Designing an antibody against Pristionchus pacificus antizyme

The target is ornithine decarboxylase antizyme from the nematode Pristionchus pacificus, a member of a family that regulates polyamine levels.

Target sequence: MSSSIVLSNNNSNSNSMSMIGQSPPCCSDVPNTPASEEMTRMVKNVVASWEWVPLGKDKVGIIIPADQDHRQVHKSRFVDLLEFCDETMKVKEVIAVFGRADLTVAAGFPRTLRYVGFRVVAPENFPPTLDATTHFAMTYVV

The binder is an antibody Fv, numbered sequentially along each chain.

Starting design: VH: EVQLVESGGGLVQPGGSLRLSCAASEFTLRRYLMSWVRQAPGKGLEWVSVILLNGNTYYADSVKGRFTISRDSSKNTLYLQMNSLRAEDTAVYYCARLEIFTGFDYWGQGTLVTVSS VL: DIQMTQPPSPLFASVGDRVTITCRASQSIGFRLAWYQQKPGKAPKLLIYKADNLQSGVPSRFSGSGSETEFTLTISSLQPDDFATYYCQQRYEHPTTFGQGTKVEIK

The two are predicted to dock like this:
Amino acid sequence: MSSSIVLSNNNSNSNSMSMIGQSPPCCSDVPNTPASEEMTRMVKNVVASWEWVPLGKDKVGIIIPADQDHRQVHKSRFVDLLEFCDETMKVKEVIAVFGRADLTVAAGFPRTLRYVGFRVVAPENFPPTLDATTHFAMTYVV
Amino acid sequence: EVQLVESGGGLVQPGGSLRLSCAASEFTLRRYLMSWVRQAPGKGLEWVSVILLNGNTYYADSVKGRFTISRDSSKNTLYLQMNSLRAEDTAVYYCARLEIFTGFDYWGQGTLVTVSS
Amino acid sequence: DIQMTQPPSPLFASVGDRVTITCRASQSIGFRLAWYQQKPGKAPKLLIYKADNLQSGVPSRFSGSGSETEFTLTISSLQPDDFATYYCQQRYEHPTTFGQGTKVEIK
């Protein structure tokens, strides 16, 4: 999956393991901590094509394809991921991030997330590292 | 096996209050959307309230402002506080587990609430 | 709120009949519809979710179809255990709503 999101990451964590060559874009730096490596595994266990990024001090973004088929989402692993974000990563918000191209908000996977408890993020409230002109975002408060 | 056991139903006068409980076993209640659904005698199912994974709540218009859904994760128990009860609130109240993406996959056996003078 | 409409009850049928029960939504809900079976004195039981997915443990004679505003539950060959009331439910938005139910009775 190629990402069109422009991200700014702080690499302040102590190194514990390197994940060299994980992504075609070289500039999406996720800290190499045990928690960050487990986060990547947890995300991939829900849907293999999903990715994640930190979005400031207490938020994480989950990058989801615009055409995500709900039938491919493993529901118990999705709940596990939300719990992990709350209990281990200690974030306050989990943000589902979609590219706007080919996105069907009213009937597609975003509707499913709204039913679960995600809320649309208005463009003026986007995290500063996300581009509201090219992306759609929904937030889940943990 | 997954169980949901409702309690706290009974006879109450109009204007009164009642608190229903639903004890969950063999699963963690906070990991599911949880709902109350009621059924008046001889009538169909009426959804009452839901509490979402993050604790946000929704109510049917007929109970909004009078009923409060809540949960206590340490006791793995769902509650429905019912205030200002009316005769039309008379029903069997079911506690139902909502697995995300599917439906109400487990129901309790219900507790009867009768609102009558 | 989204209104869910089912045909008038009761629907009379004999063992072995192919039975169809319809449900109409007051607006498009995509595929976000569930079907439940309820017998007297018992809690409802989930049969079908997302319009056409059979819940685990439900006999294969049950099937669902439809989308948007028109949905059907089909029992391919009615068995004695199938005389019950059937409810559809939209899961498109909160507040979620049920149809009024369709009772299948012996002819």

The target's site spans helical stretches from His70 to Glu87 and Phe109 to Val116, nearby loops, and a strand bearing Tyr140. Every structure and binding outcome here is a computational prediction, not a measurement. Each mutant is built on and compared with the baseline, the best design so far.

What does heavy-chain N54V do?

Result: A large predicted loss. Asn54, in CDR-H2, lies against the target's Tyr140 and makes a backbone hydrogen bond with it. The mutant cannot be placed reliably, but branched, nonpolar valine may distort the loop that presents this contact.

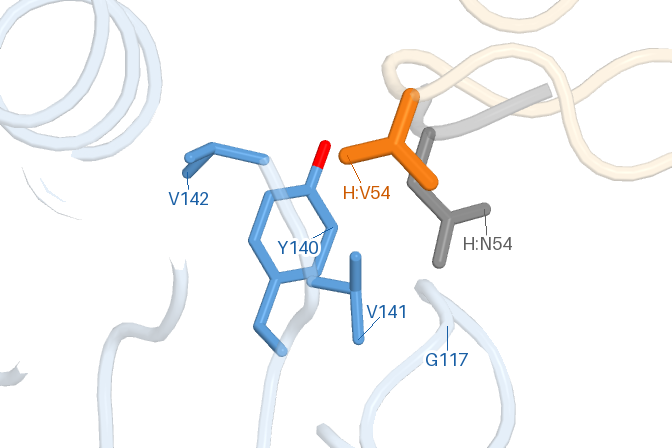
Heavy-chain N54V, overlaid on the earlier pose near target Tyr140, Val141 and Val142, with the old side chain gray, the new one orange and the target's residues blue. These views use one predicted model apiece and draw its polar contacts as dashes; the description keeps to bonds found in a majority of the models.

How does light-chain H94I fare?

Result: It underperforms badly in silico. His94, in CDR-L3, rests on target Tyr115 and hydrogen-bonds to its backbone. Isoleucine has neither a flat ring nor a polar group, which may be why no dependable pose emerges.

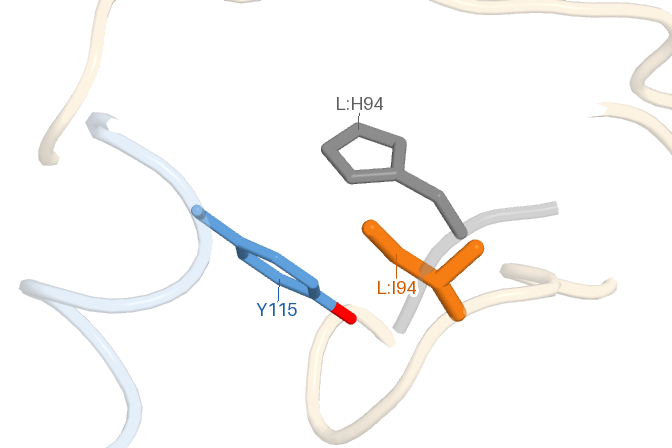
Light-chain H94I beside target Tyr115.

What about heavy-chain L52M + light-chain H94L?

Result: This mutant is predicted to bind far worse, and its position on the target is uncertain. Leucine, like isoleucine, cannot supply His94's hydrogen bond. However, CDR-H2's Leu52, which only grazes target Tyr115, Val116 and Gly117, changes too, so either substitution could be responsible.

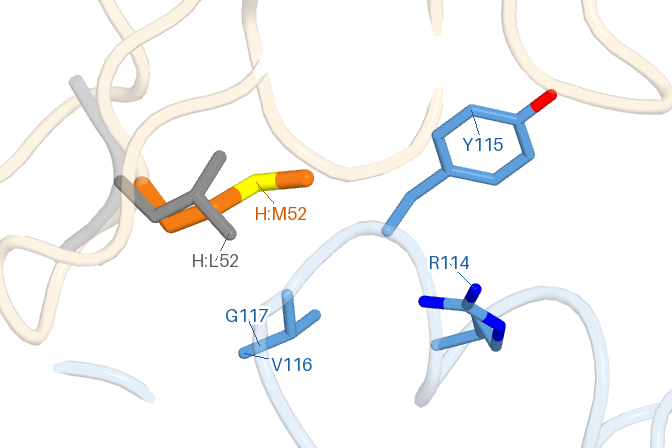
Heavy-chain L52M near target Arg114, Tyr115, Val116 and Gly117.

And heavy-chain L52M alone?

Result: Again a large predicted loss, with no trustworthy pose. Methionine here is damaging by itself, which leucine's faint contacts do not explain.

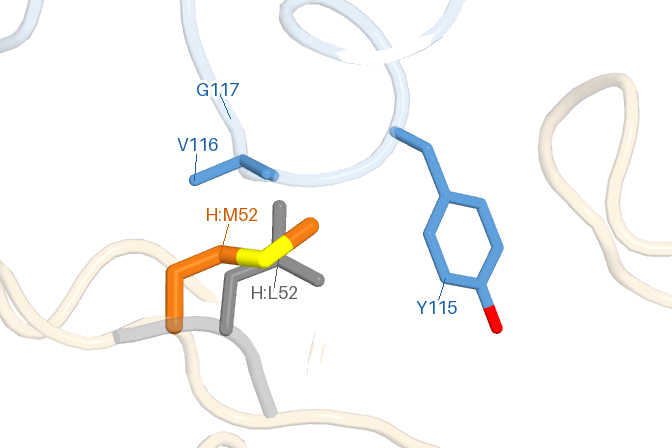
Heavy-chain L52M beside target Tyr115, Val116 and Gly117.

What follows from light-chain R91M?

Result: The modelled interface improves greatly, and this mutant becomes the baseline. Both side chains pack against target Tyr115 from CDR-L3, but methionine probably does so without the cost of burying a charge. Heavy-chain Phe101 also reaches target Phe109, while heavy-chain Arg30 gives up its salt bridge to Asp86.

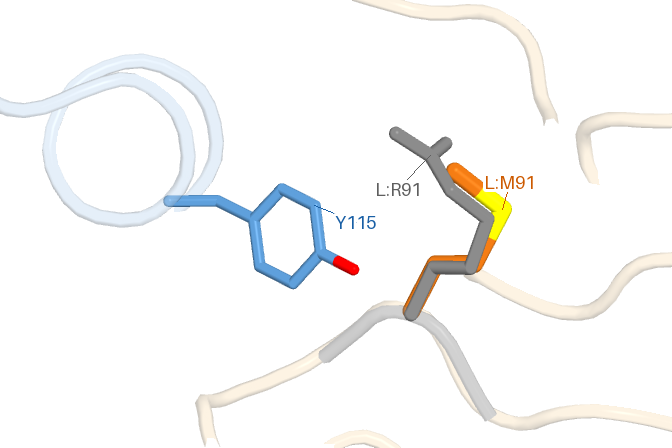
Light-chain R91M next to target Tyr115.

How does heavy-chain L53Y + light-chain D52S compare?

Result: The pair is predicted to destabilize the complex severely. In CDR-H2, Tyr53 packs on target Val79 and Tyr140, where leucine only brushed Leu82 and Tyr140. In CDR-L2, Ser52 loses aspartate's salt bridge to target Arg71. Heavy-chain Phe101 slips off Phe78 and Val116, and light-chain Phe31 off His70. These losses seem to outweigh salt bridges gained by heavy-chain Arg30 and Glu99, though neither substitution is tested alone.

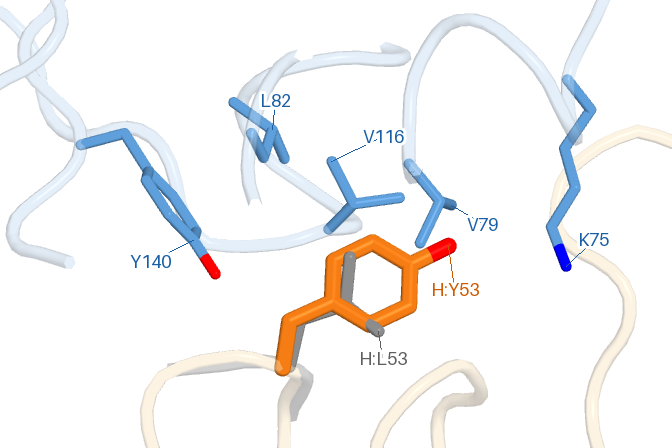
Heavy-chain L53Y among target Lys75, Val79, Leu82, Val116 and Tyr140.

What happens with heavy-chain R30Y + F101L?

Result: The modelled interface deteriorates sharply. Position 30, in CDR-H1, makes little contact before or after. Phe101, in CDR-H3, nestles among target Val73, Lys75, Phe78, Phe109, Thr112 and Val116, whereas leucine misses both phenylalanines and Val116. A poorly filled hydrophobic pocket is the likelier cause, although R30Y may contribute.

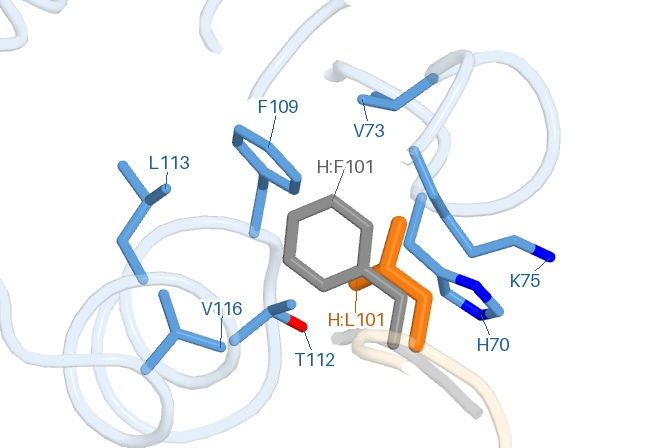
Heavy-chain F101L among target Val73, Lys75, Phe109, Thr112 and Val116.

What does heavy-chain L52S + F101L give?

Result: A large predicted loss. Ser52 stays at the margin, as leucine did, and Leu101 touches only target His70, Lys75 and Thr112. Heavy-chain Leu53 and Asn56 gain contacts, while Arg31 and Ile100 lose some. The shared F101L substitution is the natural suspect, but position 52 is also sensitive.

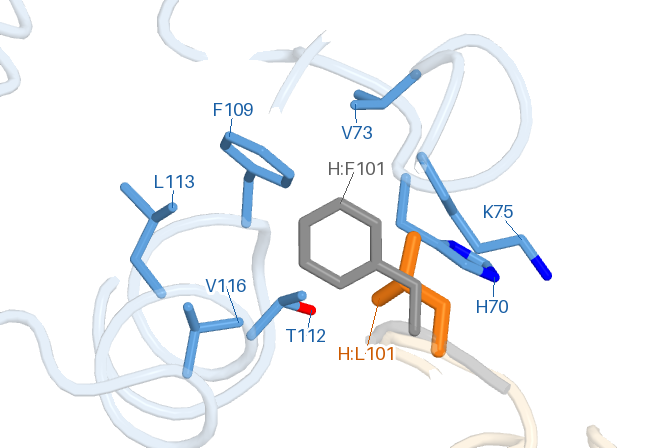
Heavy-chain F101L near target His70, Lys75, Thr112 and Val116.

How does heavy-chain I100V + light-chain H94Y perform?

Result: It outperforms the baseline in silico and replaces it. The smaller Val100, in CDR-H3, keeps target Lys75 and Val116 and trades Phe78 for Val79, while heavy-chain Thr102 gains a hydrogen bond to Lys75. Tyr94 preserves histidine's packing and hydrogen bond at target Tyr115, suggesting that a polar aromatic ring suits this spot. The credit cannot be divided between the substitutions.

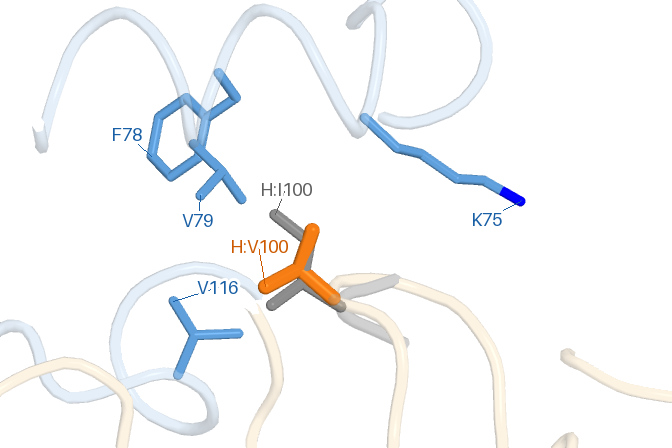
Heavy-chain I100V beside target Lys75, Phe78, Val79 and Val116.

What comes of heavy-chain L52F + light-chain Y92F?

Result: Predicted binding is about the same, so the baseline stays. Phe52 packs more fully against target Val116 and Gly117, so bulk alone seems not to explain methionine's result. In CDR-L3, Phe92 keeps its contacts with target Arg111 but lacks the hydroxyl that bonded to Ala106's backbone. Gain and loss may cancel.

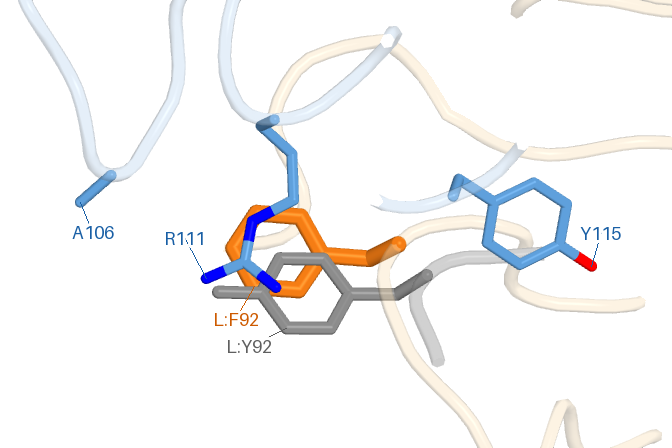
Light-chain Y92F near target Ala106, Arg111 and Tyr115.

What about light-chain Y92K?

Result: It is predicted to bind worse. Tyrosine's packing and hydrogen bonds give way to a positive charge near target Arg111, where repulsion is likely. Light-chain Arg32 also loses its hydrogen bond to target Thr112.

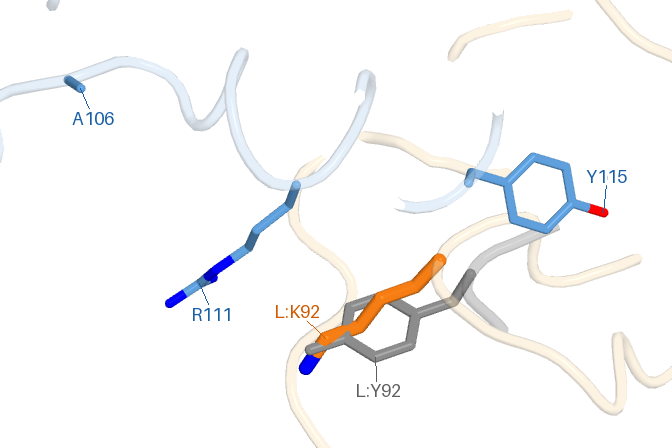
Light-chain Y92K near target Ala106, Arg111 and Tyr115.

What is the effect of heavy-chain Y58H?

Result: Essentially no predicted change, and the baseline is kept. Tyr58, in CDR-H2, hydrogen-bonds to target Arg119, while histidine makes no lasting contact. That bond appears to contribute little.

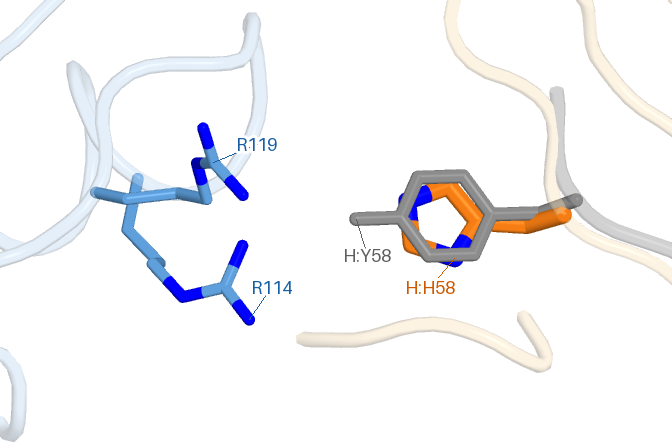
Heavy-chain Y58H near target Arg114 and Arg119.

How does heavy-chain L52Y + light-chain Y94R fare?

Result: It underperforms by a wide margin in silico, with no reliable pose. Arg94 removes the ring lying on target Tyr115, and Tyr52 brings a hydroxyl to a position beside Val116 and Gly117. Either could be at fault.

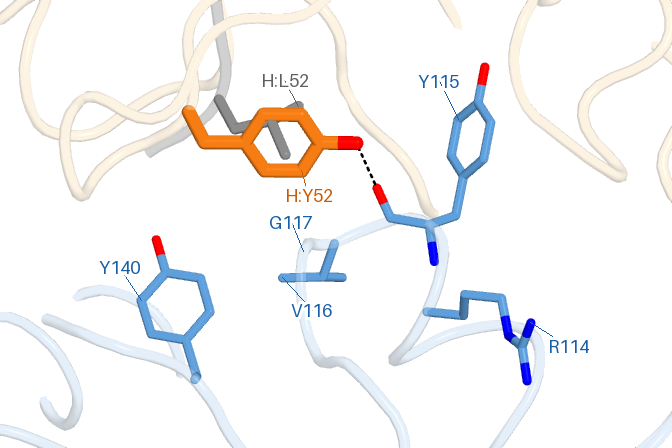
Heavy-chain L52Y near target Tyr115, Val116, Gly117 and Tyr140.

What does heavy-chain F101M do?

Result: It is predicted to bind far worse. Methionine retains most of phenylalanine's partners and adds target Lys75, but misses Val116, as leucine did. This lone substitution suggests that the pocket needs a broad, rigid ring.

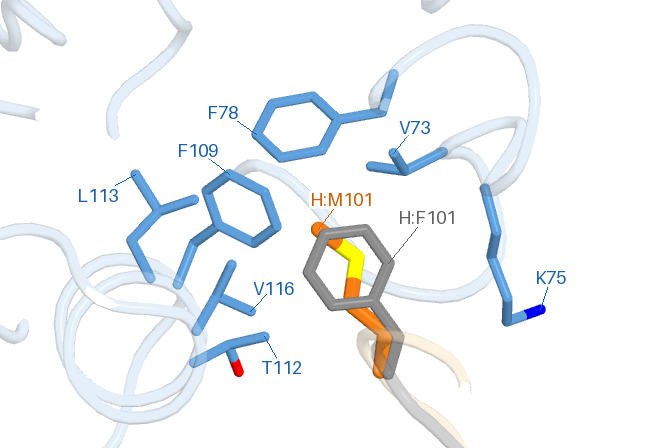
Heavy-chain F101M among target Val73, Lys75, Phe78, Phe109, Thr112 and Val116.

The best design carries heavy-chain I100V and light-chain R91M + H94Y. It is predicted to bind far better than the start, with a confidently modelled interface.

Final design: VH: EVQLVESGGGLVQPGGSLRLSCAASEFTLRRYLMSWVRQAPGKGLEWVSVILLNGNTYYADSVKGRFTISRDSSKNTLYLQMNSLRAEDTAVYYCARLEVFTGFDYWGQGTLVTVSS VL: DIQMTQPPSPLFASVGDRVTITCRASQSIGFRLAWYQQKPGKAPKLLIYKADNLQSGVPSRFSGSGSETEFTLTISSLQPDDFATYYCQQMYEYPTTFGQGTKVEIK

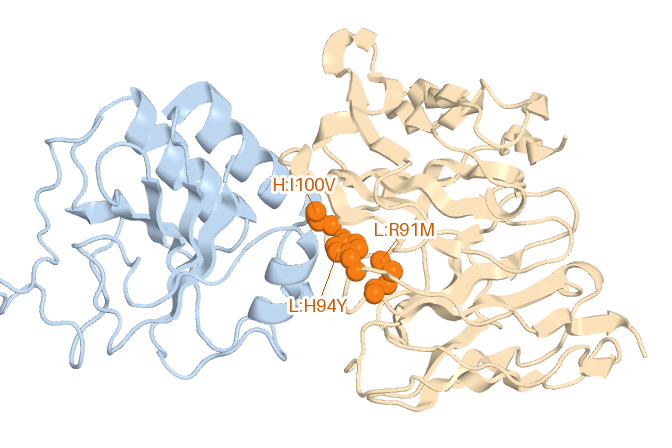
The final complex, with the target pale blue, the binder pale orange and the changed side chains as orange spheres.

What does this target want from a binder?

The predictions favor phenylalanine at heavy-chain 101, filling the pocket around target Phe78, Phe109 and Val116, and asparagine at heavy-chain 54 against Tyr140. Around target Tyr115, they favor uncharged methionine at light-chain 91 and a hydrogen-bonding ring at light-chain 94, with tyrosine there accompanied by valine at heavy-chain 100. Light-chain 92 does best with an aromatic ring against Arg111.

The final model also pairs heavy-chain Arg31 with target Asp80 and Glu83, and light-chain Asp52 with Arg71, though neither is tested alone. Heavy-chain Tyr58 looks replaceable. The predictions disfavor aliphatic side chains at heavy-chain 101 and light-chain 94, positive charge at light-chain 91 and 92, valine at heavy-chain 54 and methionine at heavy-chain 52.